The starting design was a 66-residue minibinder set against a group II intron maturase-specific domain-containing protein from Actinomycetes.

Target sequence: MARDITHIDEGLDFLGWRIQRHRKRGTRQYHIYTYPSKKAVLAVQRKLKTIRRAVEPNQPLDDLLRRVNATTRGWCGYFRPGASSATFAYLNHYLWQTVWRWLRRKHRKATWKQLRHRYCGGGWWPAGEHRDLIDLEKIGTSRYRYRGANIPTPWPDKDEENRAA

Starting design: MSKYEIILEFLYSTNPELRKMKDDLKAKIEELGKDSDGDKVLKVELIDKNGNRFIYIFPDFGFVEE

The predicted pose of the binder on its target:
Amino acid sequence: MARDITHIDEGLDFLGWRIQRHRKRGTRQYHIYTYPSKKAVLAVQRKLKTIRRAVEPNQPLDDLLRRVNATTRGWCGYFRPGASSATFAYLNHYLWQTVWRWLRRKHRKATWKQLRHRYCGGGWWPAGEHRDLIDLEKIGTSRYRYRGANIPTPWPDKDEENRAA
Amino acid sequence: MSKYEIILEFLYSTNPELRKMKDDLKAKIEELGKDSDGDKVLKVELIDKNGNRFIYIFPDFGFVEE
Repeated sequence: MARDITHIDEGLDFLGWRIQRHRKRGTRQYHIYTYPSKKAVLAVQRKLKTIRRAVEPNQPLDDLLRRVNATTRGWCGYFRPGASSATFAYLNHYLWQTVWRWLRRKHRKATWKQLRHRYCGGGWWPAGEHRDLIDLEKIGTSRYRYRGANIPTPWPDKDEENRAA
Repeated sequence: MSKYEIILEFLYSTNPELRKMKDDLKAKIEELGKDSDGDKVLKVELIDKNGNRFIYIFPDFGFVEE
């Protein structure tokens, strides 16, 4: 199959990356940006959902965090050089959601205040005995490629809603 | 504190970029039904002055009054 990209406005996916021209915010200038493809984001989300369902709720939170962090760190290491900050911010929320859903299943009778107190220390970011949930806002990306771009976020469509299910 | 206020507090406390512009964002929150685990999910859309949208899907937090 030949992927015939004759006009950069159409964009293309290559090795998990999306390469596409976007207008720089607040200008008529257009730049070429490289960032995680929708397919790549969906794939890591699917892996995270599988992990959430595979780790038994009677296990300590640390068991879940070990697997979630390892998967996420590998994925983000690959995509860190791109214009990936919007995608990482989005994925950060999905990470929290993944762990929070698991915690609710582990403690079905607990209120959110009890869960937050027990696992988040008064904040919102879960921590186990040996490790915190990875925080993609602290990992960073190459921001010089993302300044002021109107890069579409991978934020939800019907497929995203189904993946959250 | 309402469920929606808790969700927004979470988003602003965990997303420094959103927190910096929270006074310039309008929030739109919509129930989407249930996920495959039977839990209700919400769609949260934050819209800035330029029409940029930041969309989040939230599970029910389990906000049962005690």

The binder's first helix laid I6, F10 and T14 against the target's W96, W112, W124 and W125. Its third strand ran past target H93, Q97 and W155, leading into a loop where binder F61 and F63 met more tryptophans. Nearby, binder D35, D37 and D39 formed salt bridges with target arginines. All structures and binding effects here were computed from models of the interface, and none was measured.

The first trial changed S to V at position 36 and D to E at position 60, and the calculation disfavored it. Binder S36 had hydrogen-bonded to target R53 and the backbone of A165, while the backbone of binder D60 bonded to target R104. Valine has no hydroxyl to offer, but the variant could not be placed reliably, so the cause remained uncertain. The starting design stayed as the current lead.

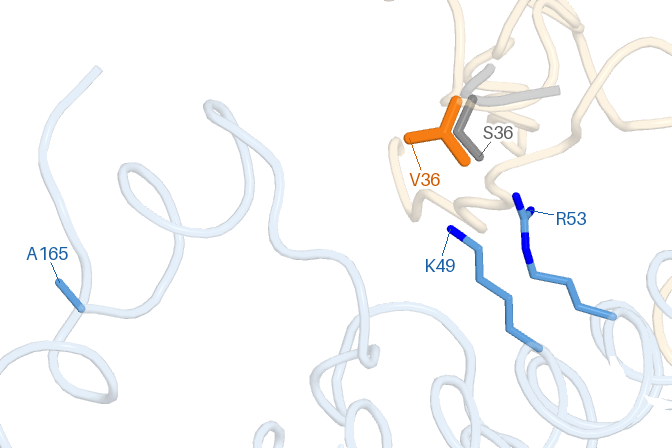
S to V at position 36 near target K49, R53 and A165, with the old side chain gray, the new one orange and target residues blue. Dashes in these pictures mark polar contacts in a single prediction; a bond that most other predictions lack is treated as absent in the text.

Trial 2 combined R to E at position 53 with E to D at position 66, leaving the modelled interaction about the same. These binder loop residues had only grazed target T153 and T111, and their replacements made no lasting contact. Both seemed peripheral, and neither substitution was kept.

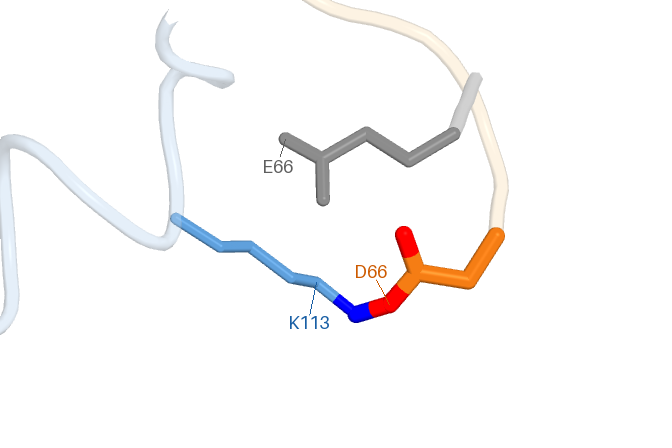
E to D at position 66 near target K113, with the old binder overlaid on the new pose.

With N to S at position 15 and E to F at position 17, trial 3 made the modelled interaction much stronger. Binder N15 had only brushed the target, whereas S15 hydrogen-bonded to target E137. In the second helix, E17 had lacked a steady partner, but F17 packed against target S85, A86 and A89 and bonded to E137 through its backbone. Such small residues plausibly leave a shelf for an aromatic ring. The credit could not be divided, and the pair entered the current lead together.

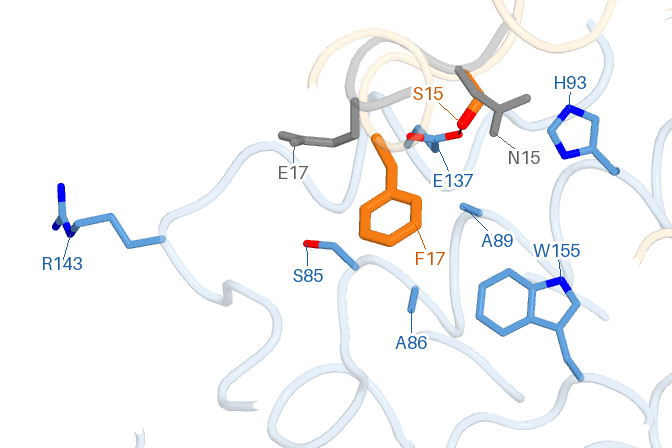
N to S at position 15 and E to F at position 17, with target S85, A86, A89 and E137.

Trial 4 introduced I to Y at position 55 and Y to K at position 56, and the modelled interaction became much weaker. In the binder's third strand, Y55 lost the backbone hydrogen bond that I55 had made to target W155. K56 traded packing on target Y90, H93 and W155 for a salt bridge with D157. The binder also shifted, losing several contacts at S15 and F17, which one new charge pair apparently could not offset. The pair was dropped.

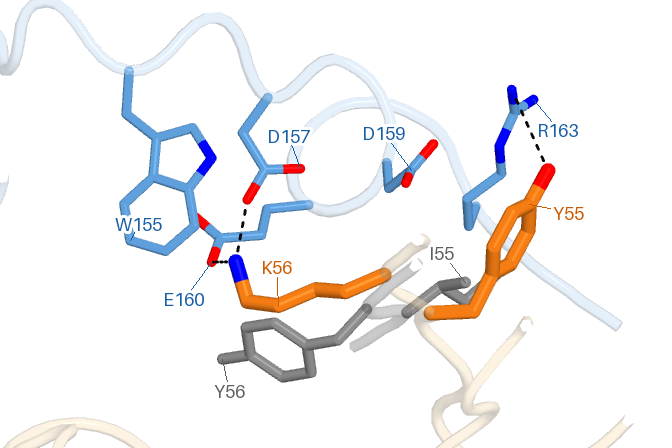
I to Y at position 55 and Y to K at position 56 near target W155 and D157, with the old binder overlaid on the new pose.

In trial 5, I to V at position 6 and I to Y at position 55 were disfavored by the calculation. The smaller V6 still packed on target W112 and W124. Binder Y55, however, left target W155 for D159 and E161 as the pose moved again. That displacement may have been the cost, and the current lead stood.

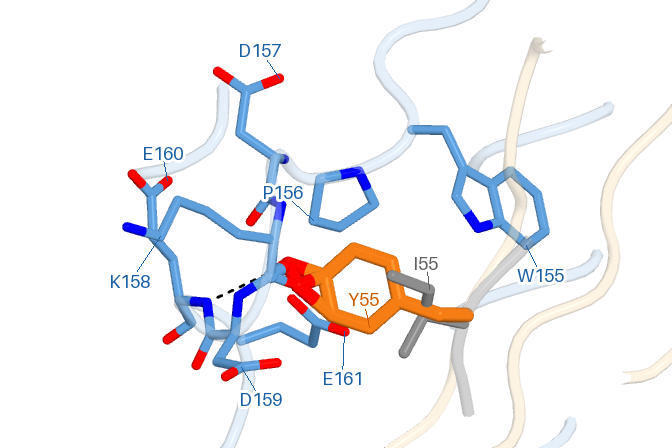
I to Y at position 55, with target W155, D159 and E161.

Trial 6 paired I to Y at position 55 with E to D at position 66, and the modelled interaction weakened. This time binder Y55 kept the backbone bond to target W155, while the shorter D66 lost the packing of E66 on target K113. Since D66 had been part of a neutral pair earlier, these contacts did not clearly explain the result. Neither substitution was retained.

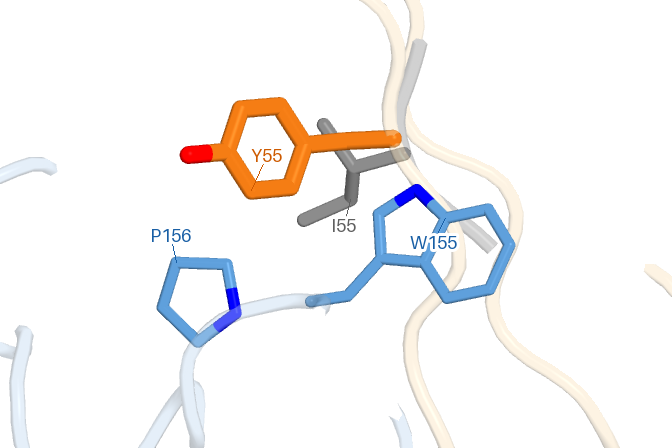
I to Y at position 55, with target W155 and P156.

The calculation favored trial 7, which made F to V at position 54 alongside I to Y at position 55. Binder F54 had packed on target W155. V54 hardly reached it, and Y55 took over the packing in place of the earlier backbone bond. Binder D37 also gained a salt bridge with target R105. Tyrosine had appeared in three disfavored variants that retained F54, so shrinking its neighbor may have let the strand accommodate it. This became the current lead.

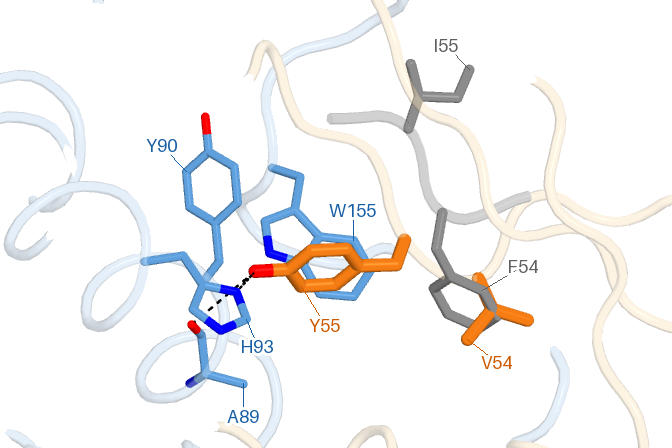
F to V at position 54 and I to Y at position 55 near target Y90, H93 and W155, with the old binder overlaid on the new pose.

Trial 8 tested Y to K at position 56 with F to D at position 63, giving a weaker modelled interaction. Binder Y56 had only skimmed target Y90, while K56 packed on W155 and bonded to the backbone of P156. Binder D63 gave up the packing of F63 on target W112, and the bridge from binder D37 to target R105 disappeared. Those losses may have outweighed the new contacts, and the pair was set aside.

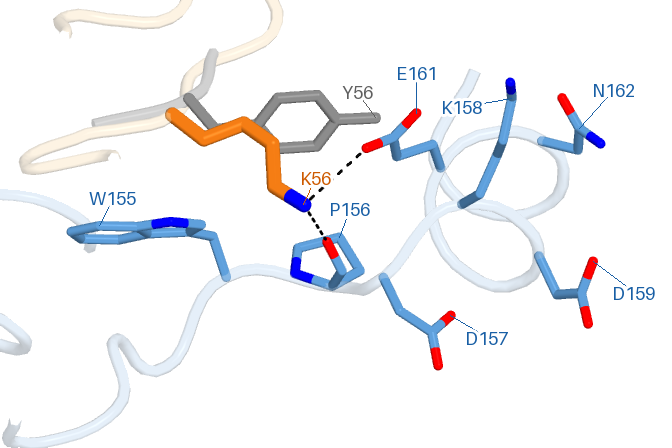
Y to K at position 56, with target W155, P156 and D157.

Trial 9 brought S to D at position 36 and P to I at position 59, and the modelled interaction got stronger. Binder S36 had no steady contact by then, and D36 lightly touched target K49 and A165, adding negative charge beside a basic patch. I59 packed on target Q97, which proline had scarcely reached. Isoleucine also suits a strand better, which might explain the new hydrogen bonds from binder Y55 and Y56 to target Y90 and W155. Both substitutions joined the current lead.

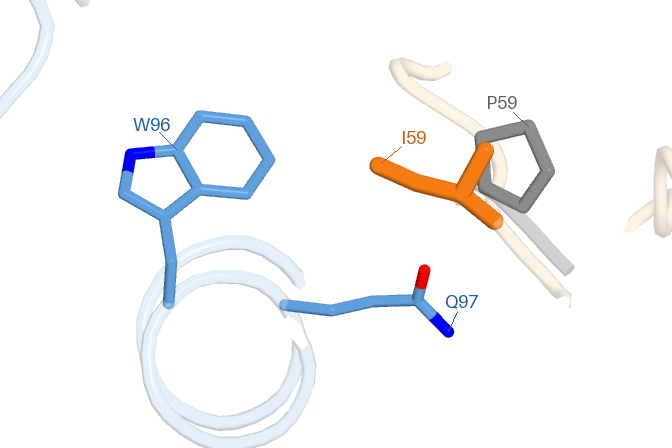
P to I at position 59, with target W96 and Q97.

P to A at position 16 and D to E at position 37, in trial 10, were heavily disfavored by the calculation. Binder P16 had packed on target E137, and D37 had bridged target R52, R53 and R105. Losing a rigid proline or lengthening the acid could have disturbed either site, but no trustworthy pose emerged to distinguish them. The variant was discarded.

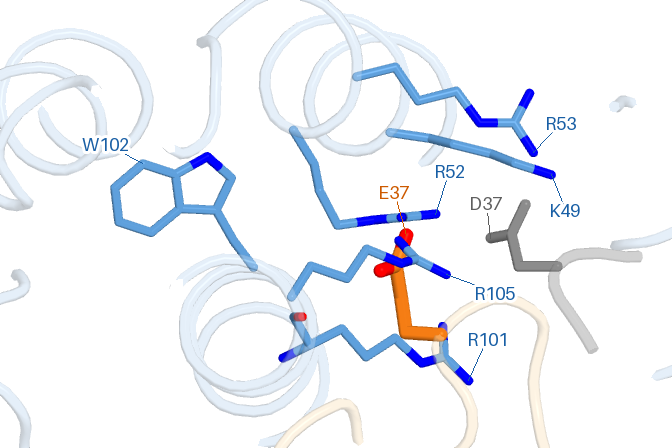
D to E at position 37 near target R52, R53 and R105, with the variant overlaid on the earlier design's pose.

Trial 11 made D to V at position 60 and F to D at position 63, with little change in the modelled interaction. Binder V60 preserved the backbone bond to target Q97 and added packing on R101. D63 again lost target W112, but binder F61 now reached that ring, perhaps compensating. The current lead was unchanged.

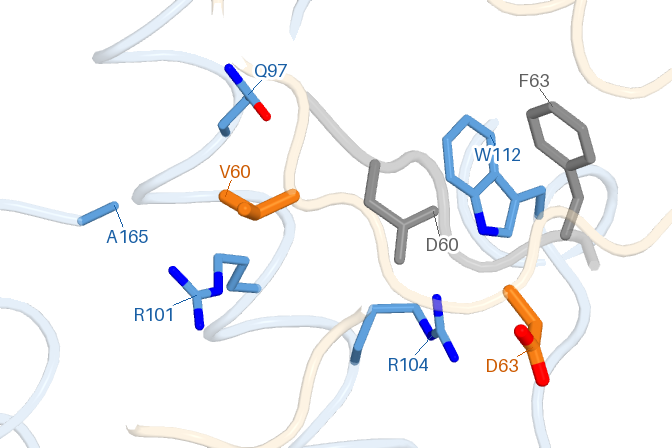
D to V at position 60 and F to D at position 63, with target Q97, R101, R104 and W112.

The calculation was also indifferent to trial 12, D to W at position 37 with G to T at position 62. Binder W37 replaced the salt bridges with packing on target R101 and R105, while T62 lost only a glancing contact with target R104. Aromatic rings can lie favorably against arginine, which may explain why the acid was replaceable. The pair was not carried forward.

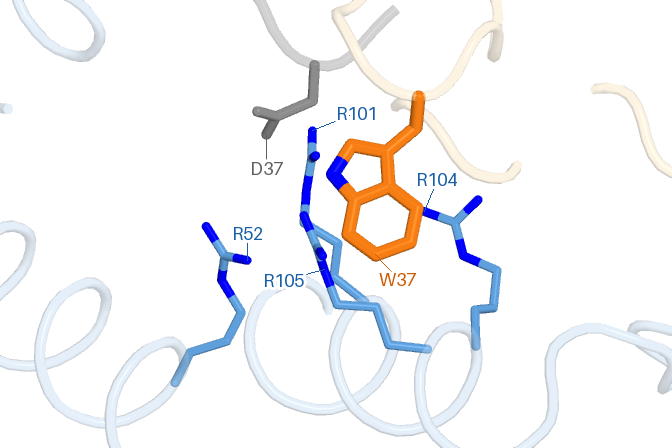
D to W at position 37 near target R101 and R105, with the old binder overlaid on the new pose.

In trial 13, E to H at position 9 and F to Y at position 58 left the modelled interaction roughly level. Binder H9 lost the glutamate's hydrogen bond to target W124. Y58 still packed on target K158, no longer on D157, and gained a backbone bond to Q97. Small gains and losses may have cancelled, and the current lead stayed.

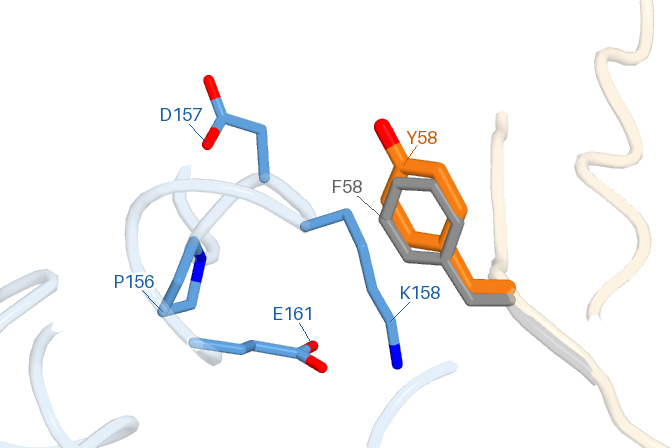
F to Y at position 58, with target D157 and K158.

Trial 14 changed I to D at position 6 and D to A at position 37, weakening the modelled interaction. Binder I6 had packed on target W112 and W124, but the charged D6 only grazed W112. A37 offered the target arginines neither a charge nor a broad ring, and made no steady contact. Either loss could have mattered, and both substitutions were dropped.

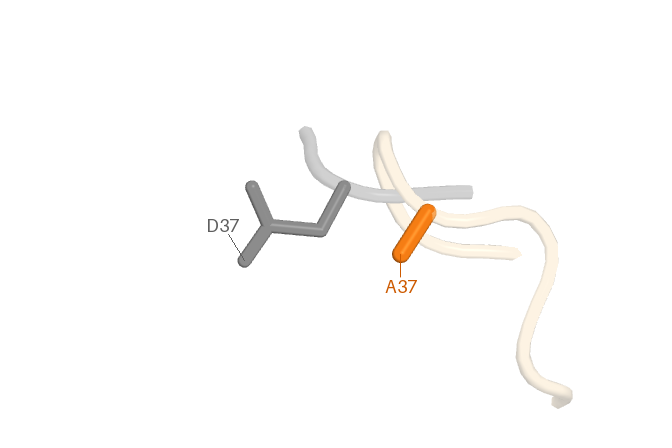
D to A at position 37, with the old binder overlaid on the new pose and no target residue near enough to draw.

The calculation disfavored trial 15, F to E at position 17 with F to V at position 61. Binder E17 left the shelf of target S85, A86 and A89, and neighboring S15 lost its bond to target E137. Binder V61 retained neither the packing of F61 on target W96 and W124 nor its backbone bond to W100. Removing two rings from nonpolar patches probably explained the result, and the current lead remained.

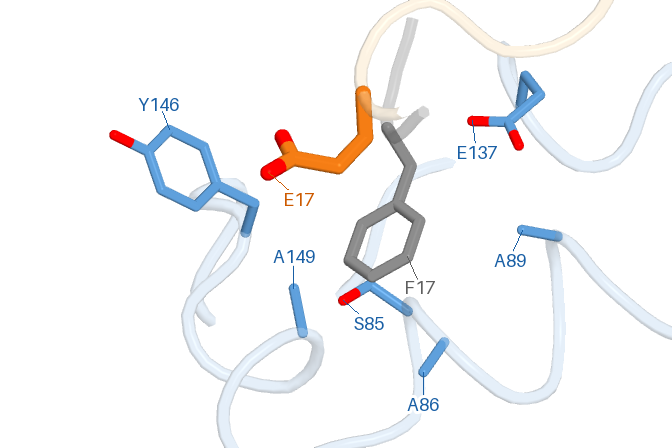
F to E at position 17, with target S85, A86, A89 and A149.

Trial 16 made Y to I at position 55 and F to M at position 61, and the modelled interaction weakened sharply. Binder Y55 had packed on target A89, Y90 and W155, hydrogen-bonding to H93 and the backbones of A89 and Y90. I55 just brushed Y90, and binder Y56 lost its bonds to W155. Binder M61 still packed on target W96 and also on W100 and R104. The tyrosine looked like the greater loss, though it was not tested alone, and the variant was not kept.

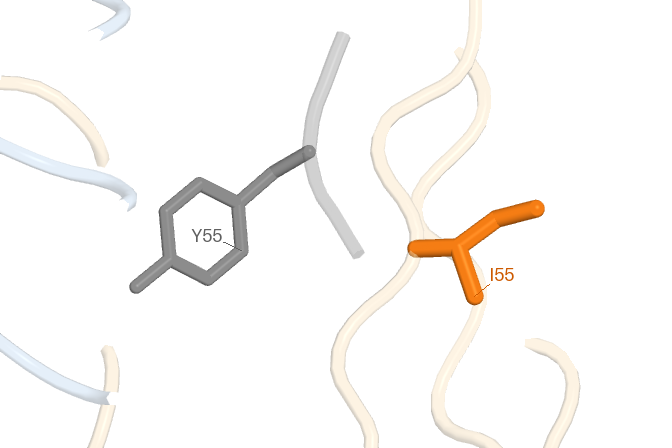
Y to I at position 55, with the old binder overlaid on the new pose and no target residue near enough to draw.

The best design overall came from trial 9, carrying S15, F17, D36, V54, Y55 and I59. Its modelled interaction was much stronger than that of the start, and its interface was predicted with confidence.

Final design: MSKYEIILEFLYSTSPFLRKMKDDLKAKIEELGKDDDGDKVLKVELIDKNGNRVYYIFIDFGFVEE

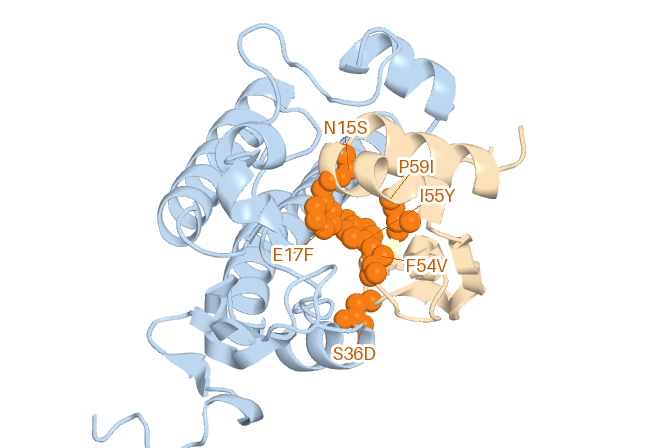
The final complex, with the target pale blue, the binder pale orange and side chains that differ from the start shown as orange spheres.

For this target, the predictions favor nonpolar side chains at binder positions 6, 10 and 61 against the tryptophan cluster of W96, W112 and W124. They favor an aromatic ring at position 17 over target S85, A86 and A89, with binder S15 and P16 beside target E137. In the third strand, they favor tyrosine at 55 when accompanied by valine at 54, tyrosine at 56 along target W155, and isoleucine at 59 on target Q97. Aspartates at binder positions 35 to 37 and 39 suit the target's basic patch, although tryptophan was tolerated at 37.

Because substitutions came in pairs, the warnings are tentative. The predictions argue against acids at binder positions 6 and 17, lysine at 56, small side chains at 37 and 61, tyrosine at 55 beside F54, and altering P16 and D37 together.